The starting design is a helical minibinder of 94 residues that lies across the strands and neighbouring loops of its target, a YbjN domain-containing protein from Corynebacterium.

Target sequence: MTAASEVTMDRVIAAMRAFDVELGEPQSTAVPGAVVTGINLNGFDVHFILMGGYLIVRADKPTGEKTDDANPALFLSCQNVNQGSPLPKSVVIDRTPELIVRSEVEILIGAGMTDEQLGLNLGAAVDGVLEAQQKVAEVRATFATAES

Starting binder sequence: SRFFDEQMKAIESSEDDDEALEAAEMLVKFGGFSKEAEKEMSELIELVKNGEISEEEFLQRNDELAKKYRRDPEAVELLRLIKKKSLRVFKKNN

Here is the predicted structure of the unmutated complex.
């Protein structure tokens, strides 16, 4: 039986290898002890952030939609998806000239985790943010049909 | 975001300008900026770090990027911080 221990980026990388995902080299940050890495999965920039007792899993996707189009459909799509589940959270970020959708989960790790707990939480978080991105895209597509 | 805000606070308070620029470059990479913005900001930081750009040229390019990305508050804030730390690097090297 493995006791719960500190969640480090090395353990995150090892856990993700069990899912056949090879994360990039960990990078230190300006915040002491905070570390980041990531990978592009199926067109989504997925980032893993250890900071302040949290493990953050974030998926960002450019939409091709522009701020100046002034179309609320993407925002309403995120609202629709968020309404259906408390996690992950999906929001629109304005990265001028285009809008991106960001889906994010924060995992409390301050008390440590066993390898089994870490693997379960990472799998759920990664699957969750990617599923949320897919659902946003699906809801958005229904607005495009109605607009024509 | 929490990640961006905490990194900005740490970079702003840093006394080591070379480490601050390294951290700013990390934030450019992991901040979720457009690929174009990421490339432009990273290239500018690298030129400062390598001593391959004059202060005058740096200021012109940094200000042009801040104007280009003026509607993206995180990009503008990061470019302001890059400018602040870079000017301190230029001052130390002269």
């Amino acid at each position: 039986m493995t006791a719960a221990s500190e969640v480090t980026m090395d353990r995150v990388i090892a856990a993700m290898r069990a899912f056949d995902v090879e994360l990039g080299e960990p990078q230190s940050t300006a915040v002491p002890g905070a570390v980041v890495t990531g990978i592009n999965l199926n067109g989504f920039d997925v980032h893993f952030i250890l900071m302040g007792g949290y493990l953050i899993v974030r998926a960002d996707k450019p939409t091709g939609e522009k701020t100046d189009d002034a179309n609320p459909a993407l925002f309403l799509s995120c609202q629709n998806v968020n309404q259906g589940s408390p996690l992950p959270k999906s929001v629109v970020i304005d990265r001028t000239p285009e809008l991106i959708v960001r889906s994010e989960v924060e995992i409390l790790i301050g008390a440590g985790m066993t390898d089994e707990q870490l693997g379960l939480n990472l799998g759920a978080a990664v699957d969750g943010v990617l599923e949320a991105q897919q659902k946003v895209a699906e809801v958005r597509a229904t607005f495009a049909t109605a607009e024509s | 975001s929490r990640f961006f805000d905490e990194q900005m606070k740490a970079i702003e308070s840093s006394e080591d300008d070379d480490e601050a620029l390294e951290a700013a470059e990390m934030l450019v990479k992991f901040g979720g900026f457009s690929k174009e913005a990421e490339k432009e900001m990273s290239e500018l930081i690298e030129l400062v770090k390598n001593g391959e750009i004059s202060e005058e040229e740096f200021l012109q390019r940094n200000d042009e990027l801040a104007k280009k990305y003026r509607r993206d508050p995180e990009a503008v804030e990061l470019l302001r911080l890059i400018k602040k730390k870079s000017l301190r690097v230029f001052k130390k090297n002269n």

The binder's first two helices meet the target loop around Thr29, Ala30 and Val31, while binder Phe3 and Phe30 cover strand residues nearby. Two binder loops, around Gly31 and Asp72, converge on target Arg95. All structures here are models of the complex, and all outcomes are predictions drawn from them, not measurements. Each mutant carries changes to the binder and is compared with the reference, the best design up to that point.

## Mutant 1

What does p.Arg2Glu/p.Gln7Ala/p.Ala23Phe/p.Asp72Asn do? Binder Arg2 and Asp72 form salt bridges with target Glu106 and Arg95, Gln7 hydrogen-bonds to target Thr29 and the Ala30 backbone, and Ala23 touches that same alanine.

By the model, binding becomes far less likely, and no reliable pose emerges. Disturbing several polar links at once may be responsible, though no single change can be blamed.

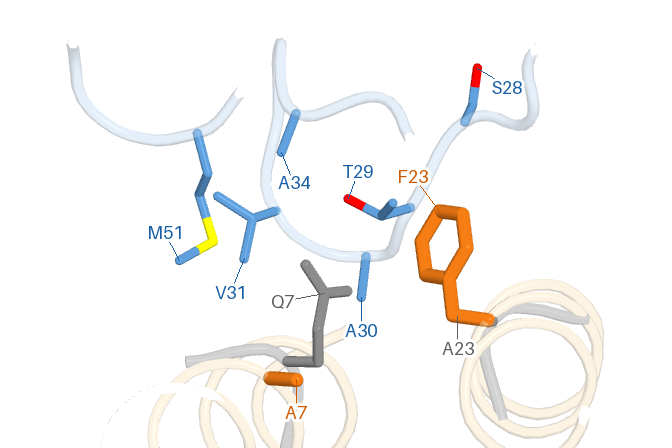
Changes p.Gln7Ala/p.Ala23Phe laid onto the earlier pose near target Thr29, Ala30 and Val31, with old side chains gray, new ones orange and target residues blue. These views use one predicted model apiece and draw its polar contacts as dashes; the text counts only contacts that most of the models share.

## Mutant 2

Binder Gly32 hydrogen-bonds through its backbone to target Arg95, and Phe33 rests against the same arginine. How does p.Gly32Gln/p.Phe33Glu fare?

It is much less likely to bind, and the model cannot place it with confidence. The loop may need glycine's flexibility, the aromatic ring, or both.

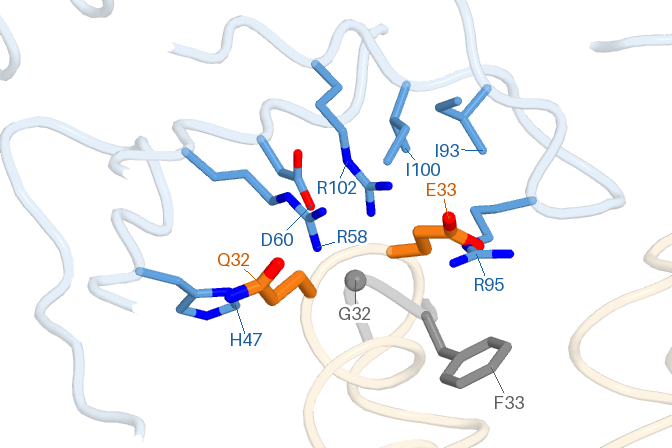
Changes p.Gly32Gln/p.Phe33Glu laid onto the earlier pose near target Arg95 and Arg102.

## Mutant 3

What follows from p.Ser1Gly/p.Ala10Ser/p.Glu74Gln? Binder Ser1 grazes target Arg58 and Arg102, Ala10 sits against target Ala30 and Val31, and Glu74 pairs with target Arg95.

The model rates this mutant less likely to bind. Ser10 adds a hydrogen bond to the target Ala30 backbone, Gln74 trades the salt bridge for a hydrogen bond, and Gly1 has no lasting contact. Binder Met26 and Phe30 lose target Val36 and Thr37 respectively, which may outweigh the added bonding.

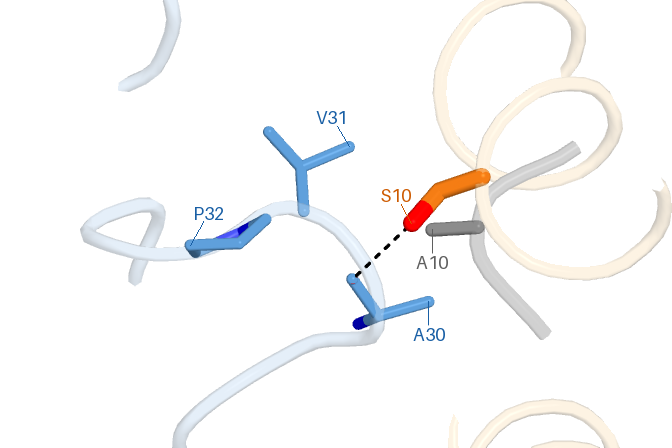
Change p.Ala10Ser beside target Ala30, Val31 and Pro32.

## Mutant 4

Binder Gln7 and Ala23 both meet the target loop at Ala30, and Asp72 pairs with target Arg95. What happens with p.Gln7Lys/p.Ala23Leu/p.Asp72Gln?

Predicted binding is far less likely, with no dependable pose. Lysine's side chain cannot accept a hydrogen bond as glutamine's can, and Gln72 has no charge to offer, so either could contribute.

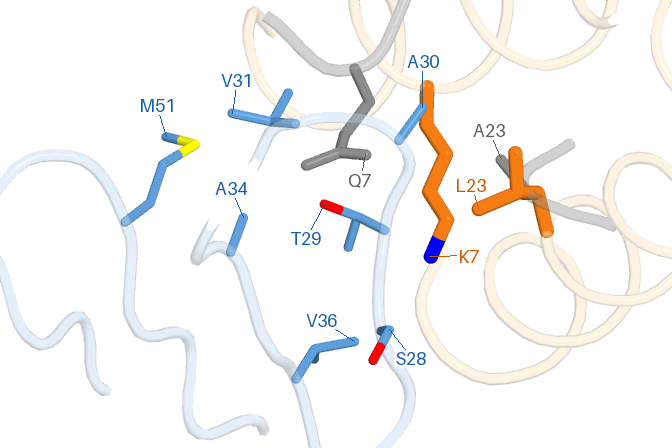
Changes p.Gln7Lys/p.Ala23Leu near target Thr29, Ala30 and Val31.

## Mutant 5

How does p.Arg2Asn/p.Glu22Gln/p.Ala23Arg/p.Tyr69Leu compare? Binder Arg2 contacts target Met51 and Glu106, Glu22 has no steady partner, Ala23 touches target Ala30, and Tyr69 skims target Thr96.

This mutant is more likely to bind, by the model, and becomes the reference. Arg23 lies along target Ser28, Thr29 and Ala30 and hydrogen-bonds to the Ser28 backbone. Leu69 settles against target Thr96, and the binder's Ser1 backbone bonds to target Glu106. These gains plausibly outweigh the lost Arg2 salt bridge.

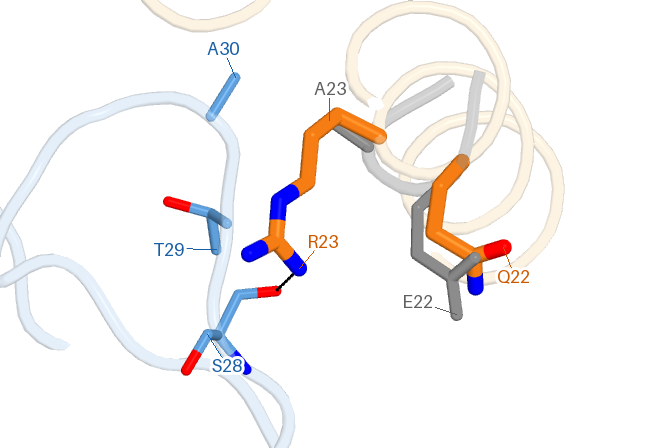
Changes p.Glu22Gln/p.Ala23Arg with target Ser28, Thr29 and Ala30.

## Mutant 6

What comes of p.Gln7Asn/p.Asp72Arg, given that binder Gln7 bonds to target Thr29 and Ala30, and Asp72 to target Arg95?

The model finds binding much less likely and offers no trustworthy pose. Asparagine may be too short to reach the loop, and Arg72 would bring a positive charge toward the target's arginine.

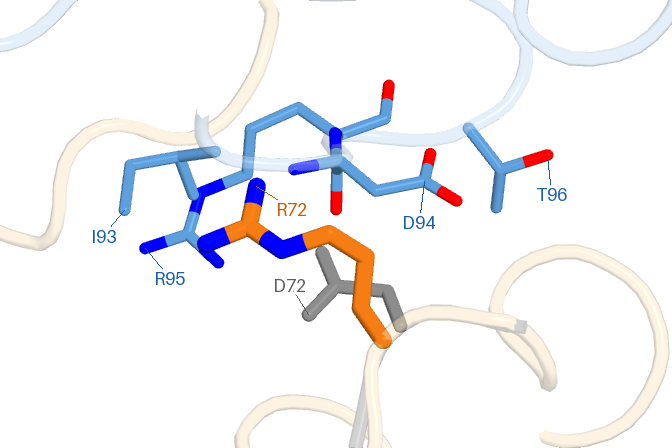
Change p.Asp72Arg laid onto the earlier pose near target Asp94, Arg95 and Thr96.

## Mutant 7

Binder Ala10 and Ile11 touch target Ala30, Met26 meets target Thr29 and Val36, and the Gly32 backbone bonds to target Arg95. What does p.Ala10Val/p.Ile11Leu/p.Met26Glu/p.Gly32Asp do?

Binding is predicted to be less likely. Val10 and Leu11 keep the old contacts, but Glu26 only brushes target Ser28, and Asp32 lands beside target Asp45 and Asp60. Charge repulsion and lost methionine packing are the likely costs.

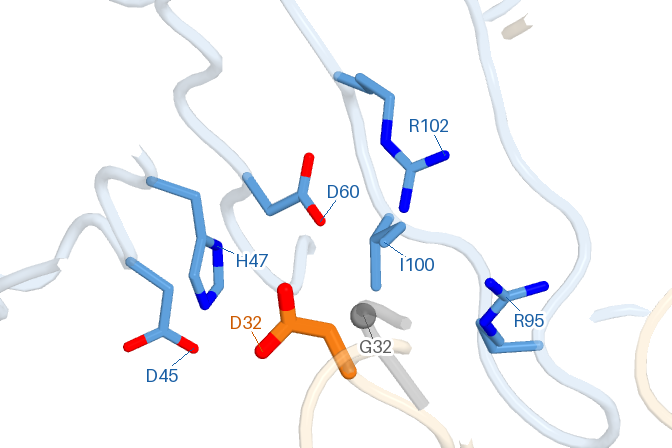
Change p.Gly32Asp near target Asp45, Asp60 and Arg95.

## Mutant 8

What about p.Ser1Lys/p.Arg23Thr/p.Phe30Ser/p.Gly31Asp? Binder Ser1 bonds to target Glu106, Arg23 lines the target's Ser28 loop, Phe30 covers target Gln27, Val36, Thr37 and His47, and the Gly31 backbone bonds to target Arg95 and Arg102.

The modelled chance of binding is about the same, so the reference stays. Asp31 forms salt bridges with target Arg58, Arg95 and Arg102, while Ser30 retains only target His47 and Thr23 only target Ala30. New charge pairing may offset the lost packing.

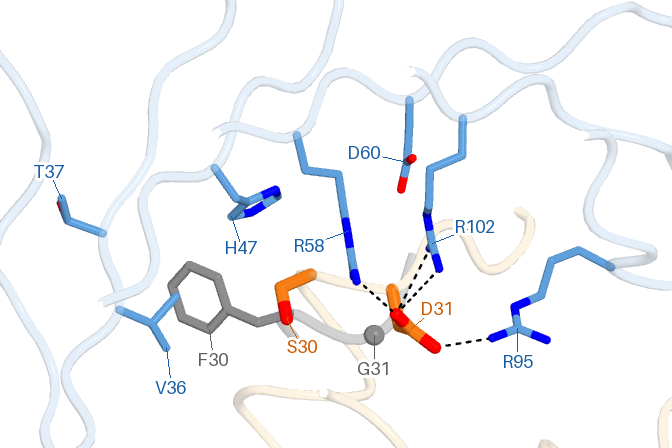
Changes p.Phe30Ser/p.Gly31Asp with target His47, Arg58, Arg95 and Arg102.

## Mutant 9

Binder Ser1 bonds through its backbone to target Glu106, and Phe3 rests on target Ile49 and Met51. How does p.Ser1Asn/p.Phe3Trp turn out?

It is about as likely to bind as the reference, by the model, and is not kept. Trp3 also reaches target Thr29 and Val36, whereas Asn1 holds no steady contact. The hydrophobic patch seems to have room for a larger ring.

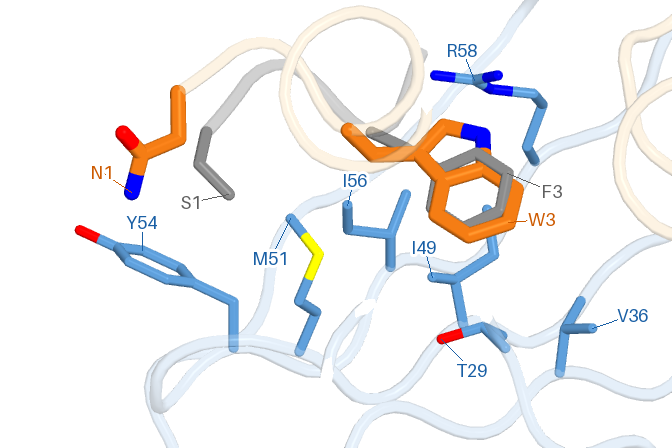
Changes p.Ser1Asn/p.Phe3Trp with target Thr29, Val36, Ile49 and Met51.

## Mutant 10

What is the effect of p.Ala10Met/p.Phe30Tyr, where binder Ala10 faces target Ala30 and Val31, and Phe30 lies among target Gln27, Val36, Thr37 and His47?

The predicted likelihood of binding falls sharply, and the pose is uncertain. Both side chains grow, so crowding is plausible, as is a cost for burying tyrosine's hydroxyl.

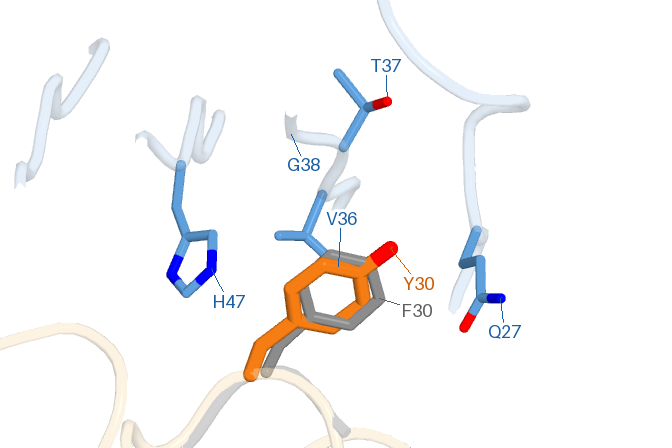
Change p.Phe30Tyr among target Gln27, Val36, Thr37 and His47.

## Mutant 11

The backbone of binder Gly31 bonds to target Arg95 and Arg102, while Pro73 has no regular contact. Where does p.Gly31Leu/p.Pro73Lys lead?

The model makes it more likely to bind, and both changes carry forward. Leu31 keeps the bond to target Arg95, and Lys73 finds no steady partner. Elsewhere, binder Ser34 bonds to the target Thr96 backbone and Asp72 meets target Asp94, though other contacts go. The new side chains' own contacts do not explain the gain; a shift in loop shape might.

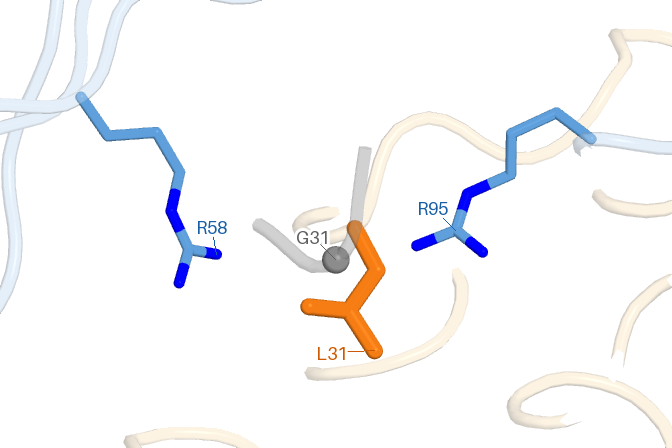
Change p.Gly31Leu near target Arg58 and Arg95.

## Mutant 12

How does p.Asn2Arg/p.Met26Phe/p.Lys92Arg fare? Binder Asn2 just reaches target Met51, Met26 touches target Thr29, and Lys92 makes no lasting contact.

The prediction is essentially unchanged, and the reference stands. Arg2 lies against target Met51 and Tyr54, and Phe26 spreads over target Gln27, Thr29 and Val36, while binder Arg23 loses a hydrogen bond to target Ser28. Broader contact does not necessarily make predicted binding more likely.

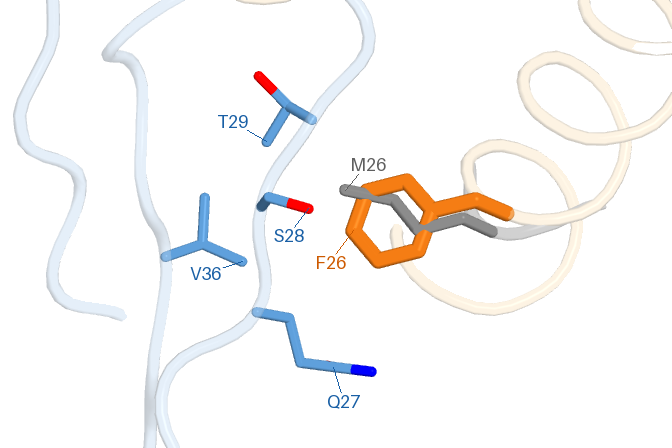
Change p.Met26Phe with target Gln27, Thr29 and Val36.

## Mutant 13

Binder Ala10 touches target Ala30 and Val31, Arg23 bonds to target Ser28, Glu64 has no steady partner, and Arg71 pairs with target Asp68. What results from p.Ala10Tyr/p.Arg23Ala/p.Glu64Tyr/p.Arg71Asn?

By the model, this one is less likely to bind. Tyr10 extends to target Pro32, but Ala23 hardly reaches the loop, and Asn71 touches target Thr67 without the salt bridge. Losing the two arginines' interactions probably accounts for the decline.

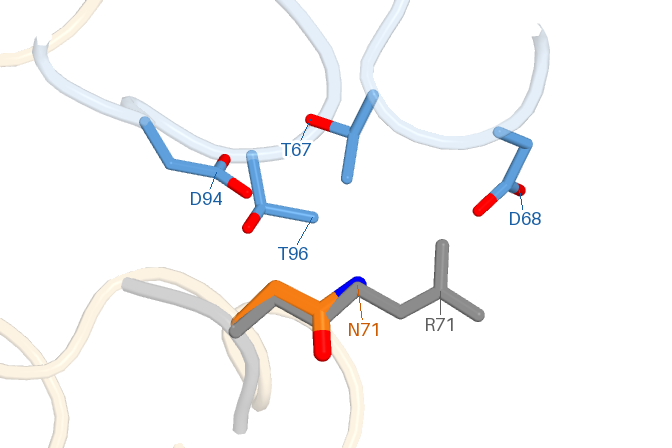
Change p.Arg71Asn near target Thr67 and Asp68.

## Mutant 14

What happens under p.Gln7Ser/p.Asp72Gly? Binder Gln7 bonds to target Thr29 and Ala30, and Asp72 now contacts target Asp94, Arg95 and Thr96.

Binding becomes far less likely in the model, which settles on no clear pose. Serine probably cannot span glutamine's distance, and glycine cannot form a salt bridge.

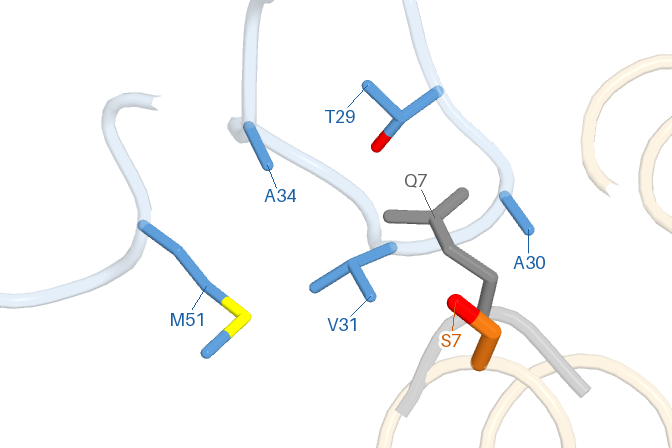
Change p.Gln7Ser near target Thr29, Ala30 and Val31.

## Mutant 15

Binder Glu6 leans on target Met51, Arg23 bonds to target Ser28, and Glu74 pairs with target Arg95. How does p.Glu6Phe/p.Arg23Tyr/p.Glu74Gln compare?

It is predicted to be more likely to bind and takes over as the reference. Phe6 meets target Met51, Tyr23 covers target Thr29 and Ala30, and Gln74 hydrogen-bonds to target Arg95. A nonpolar ring plausibly suits methionine better than a glutamate does, although no change is isolated. Gln74 also appears in the unfavourable third mutant, so its own effect is unclear.

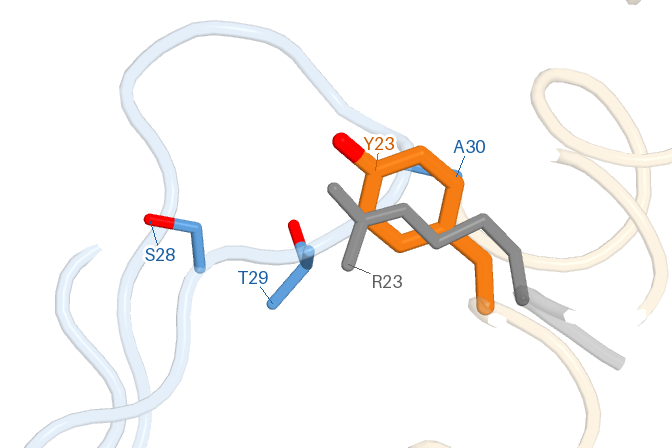
Change p.Arg23Tyr beside target Ser28, Thr29 and Ala30.

## Mutant 16

With binder Phe6 against target Met51 and Ile11 only grazing target Ala30, what does p.Phe6Val/p.Ile11Leu do?

The model sees little difference, and the changes are not kept. Val6 still meets target Met51 and Leu11 sits against target Ala30, while binder Gln7 loses its bond to that alanine's backbone. Position 6 appears not to require a ring.

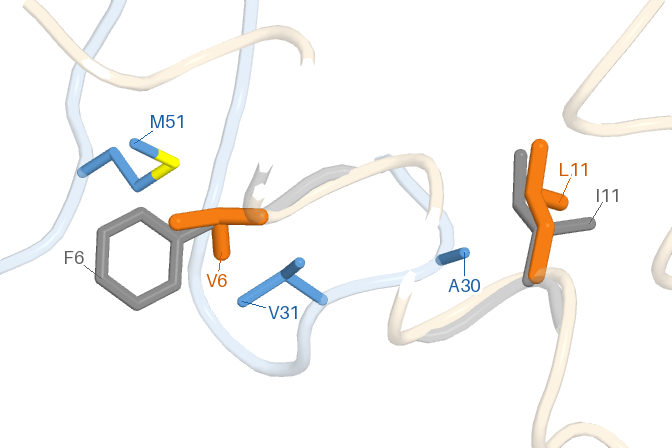
Changes p.Phe6Val/p.Ile11Leu with target Ala30, Val31 and Met51.

## Mutant 17

What follows from p.Gln7Leu/p.Tyr23Trp/p.Arg71Leu/p.Gln74Asp? Binder Gln7 and Tyr23 hold target Thr29 and Ala30, Arg71 pairs with target Asp68, and Gln74 bonds to target Arg95.

This mutant is far less likely to bind, by the model, and lacks a convincing pose. Leucine can replace neither the hydrogen bonds nor the salt bridge. Binder Asp72 is intact here, which hints that Gln7 matters in its own right.

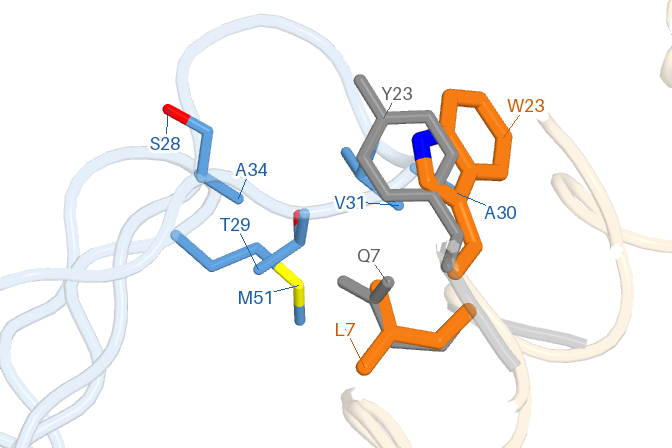
Changes p.Gln7Leu/p.Tyr23Trp laid onto the earlier pose near target Thr29, Ala30 and Val31.

## Mutant 18

Binder Ala10 adjoins target Ala30 and Val31, Lys29 skims target His47, and Arg71 contacts target Thr67 and Asp68. What comes of p.Ala10Ile/p.Lys29Ala/p.Arg71Lys?

Modelled binding is much less likely, and the binder adopts a different pose. Ile10 only brushes target Gly52, and neither Ala29 nor Lys71 keeps a steady contact. Isoleucine may fit poorly against the loop, but size alone is no explanation, since valine and tyrosine keep their contacts there.

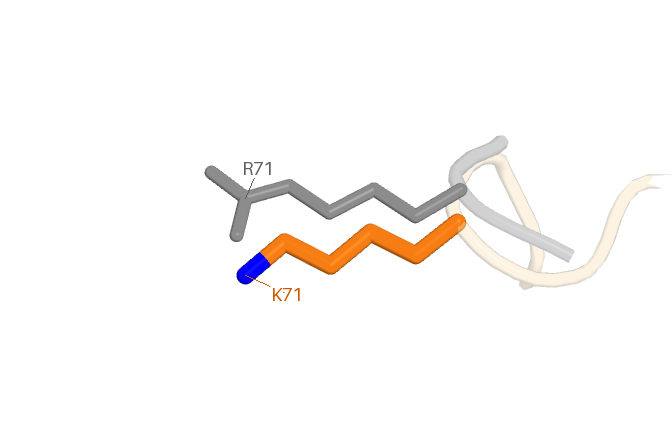
Change p.Arg71Lys with the old binder laid onto the new pose and no target residue near enough to draw.

## What the target asks of a binder

The best design overall is mutant 15, which the model finds far more likely to bind than the start. It carries p.Arg2Asn/p.Glu6Phe/p.Glu22Gln/p.Ala23Tyr/p.Gly31Leu/p.Tyr69Leu/p.Pro73Lys/p.Glu74Gln.

Final binder sequence: SNFFDFQMKAIESSEDDDEALQYAEMLVKFLGFSKEAEKEMSELIELVKNGEISEEEFLQRNDELAKKLRRDKQAVELLRLIKKKSLRVFKKNN

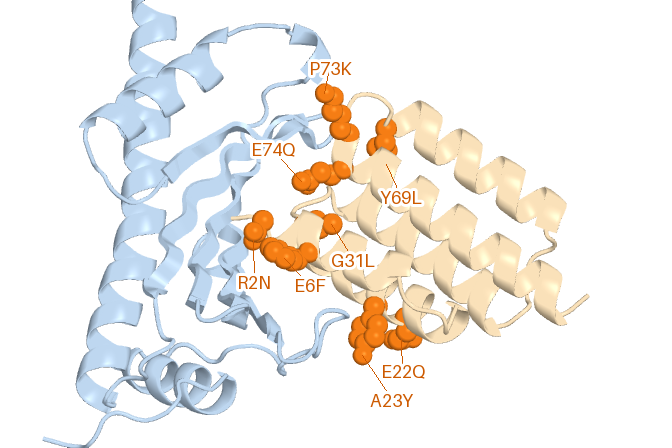
The whole final complex, with the target pale blue, the binder pale orange and side chains that differ from the start as orange spheres.

The predictions favor a binder that holds the target loop from Thr29 to Val31 with glutamine at position 7, alanine at 10, and tyrosine or arginine at 23. Over target Val36, His47, Ile49 and Met51, they favor nonpolar side chains: an aromatic ring at binder position 3, phenylalanine or valine at 6, and phenylalanine at 30. Around target Arg95, they favor a backbone hydrogen bond from binder position 31, the ring of Phe33 and the negative charge of Asp72, with binder Arg71 nearby to pair with target Asp68.

They argue against an acid at binder position 32, close to target Asp45 and Asp60, and against replacing binder Gln7, Ala10, Gly32, Arg71 or Asp72. Every mutant that alters one of these is predicted to be less likely to bind, although each carries other changes too, so the case for any single position remains an inference.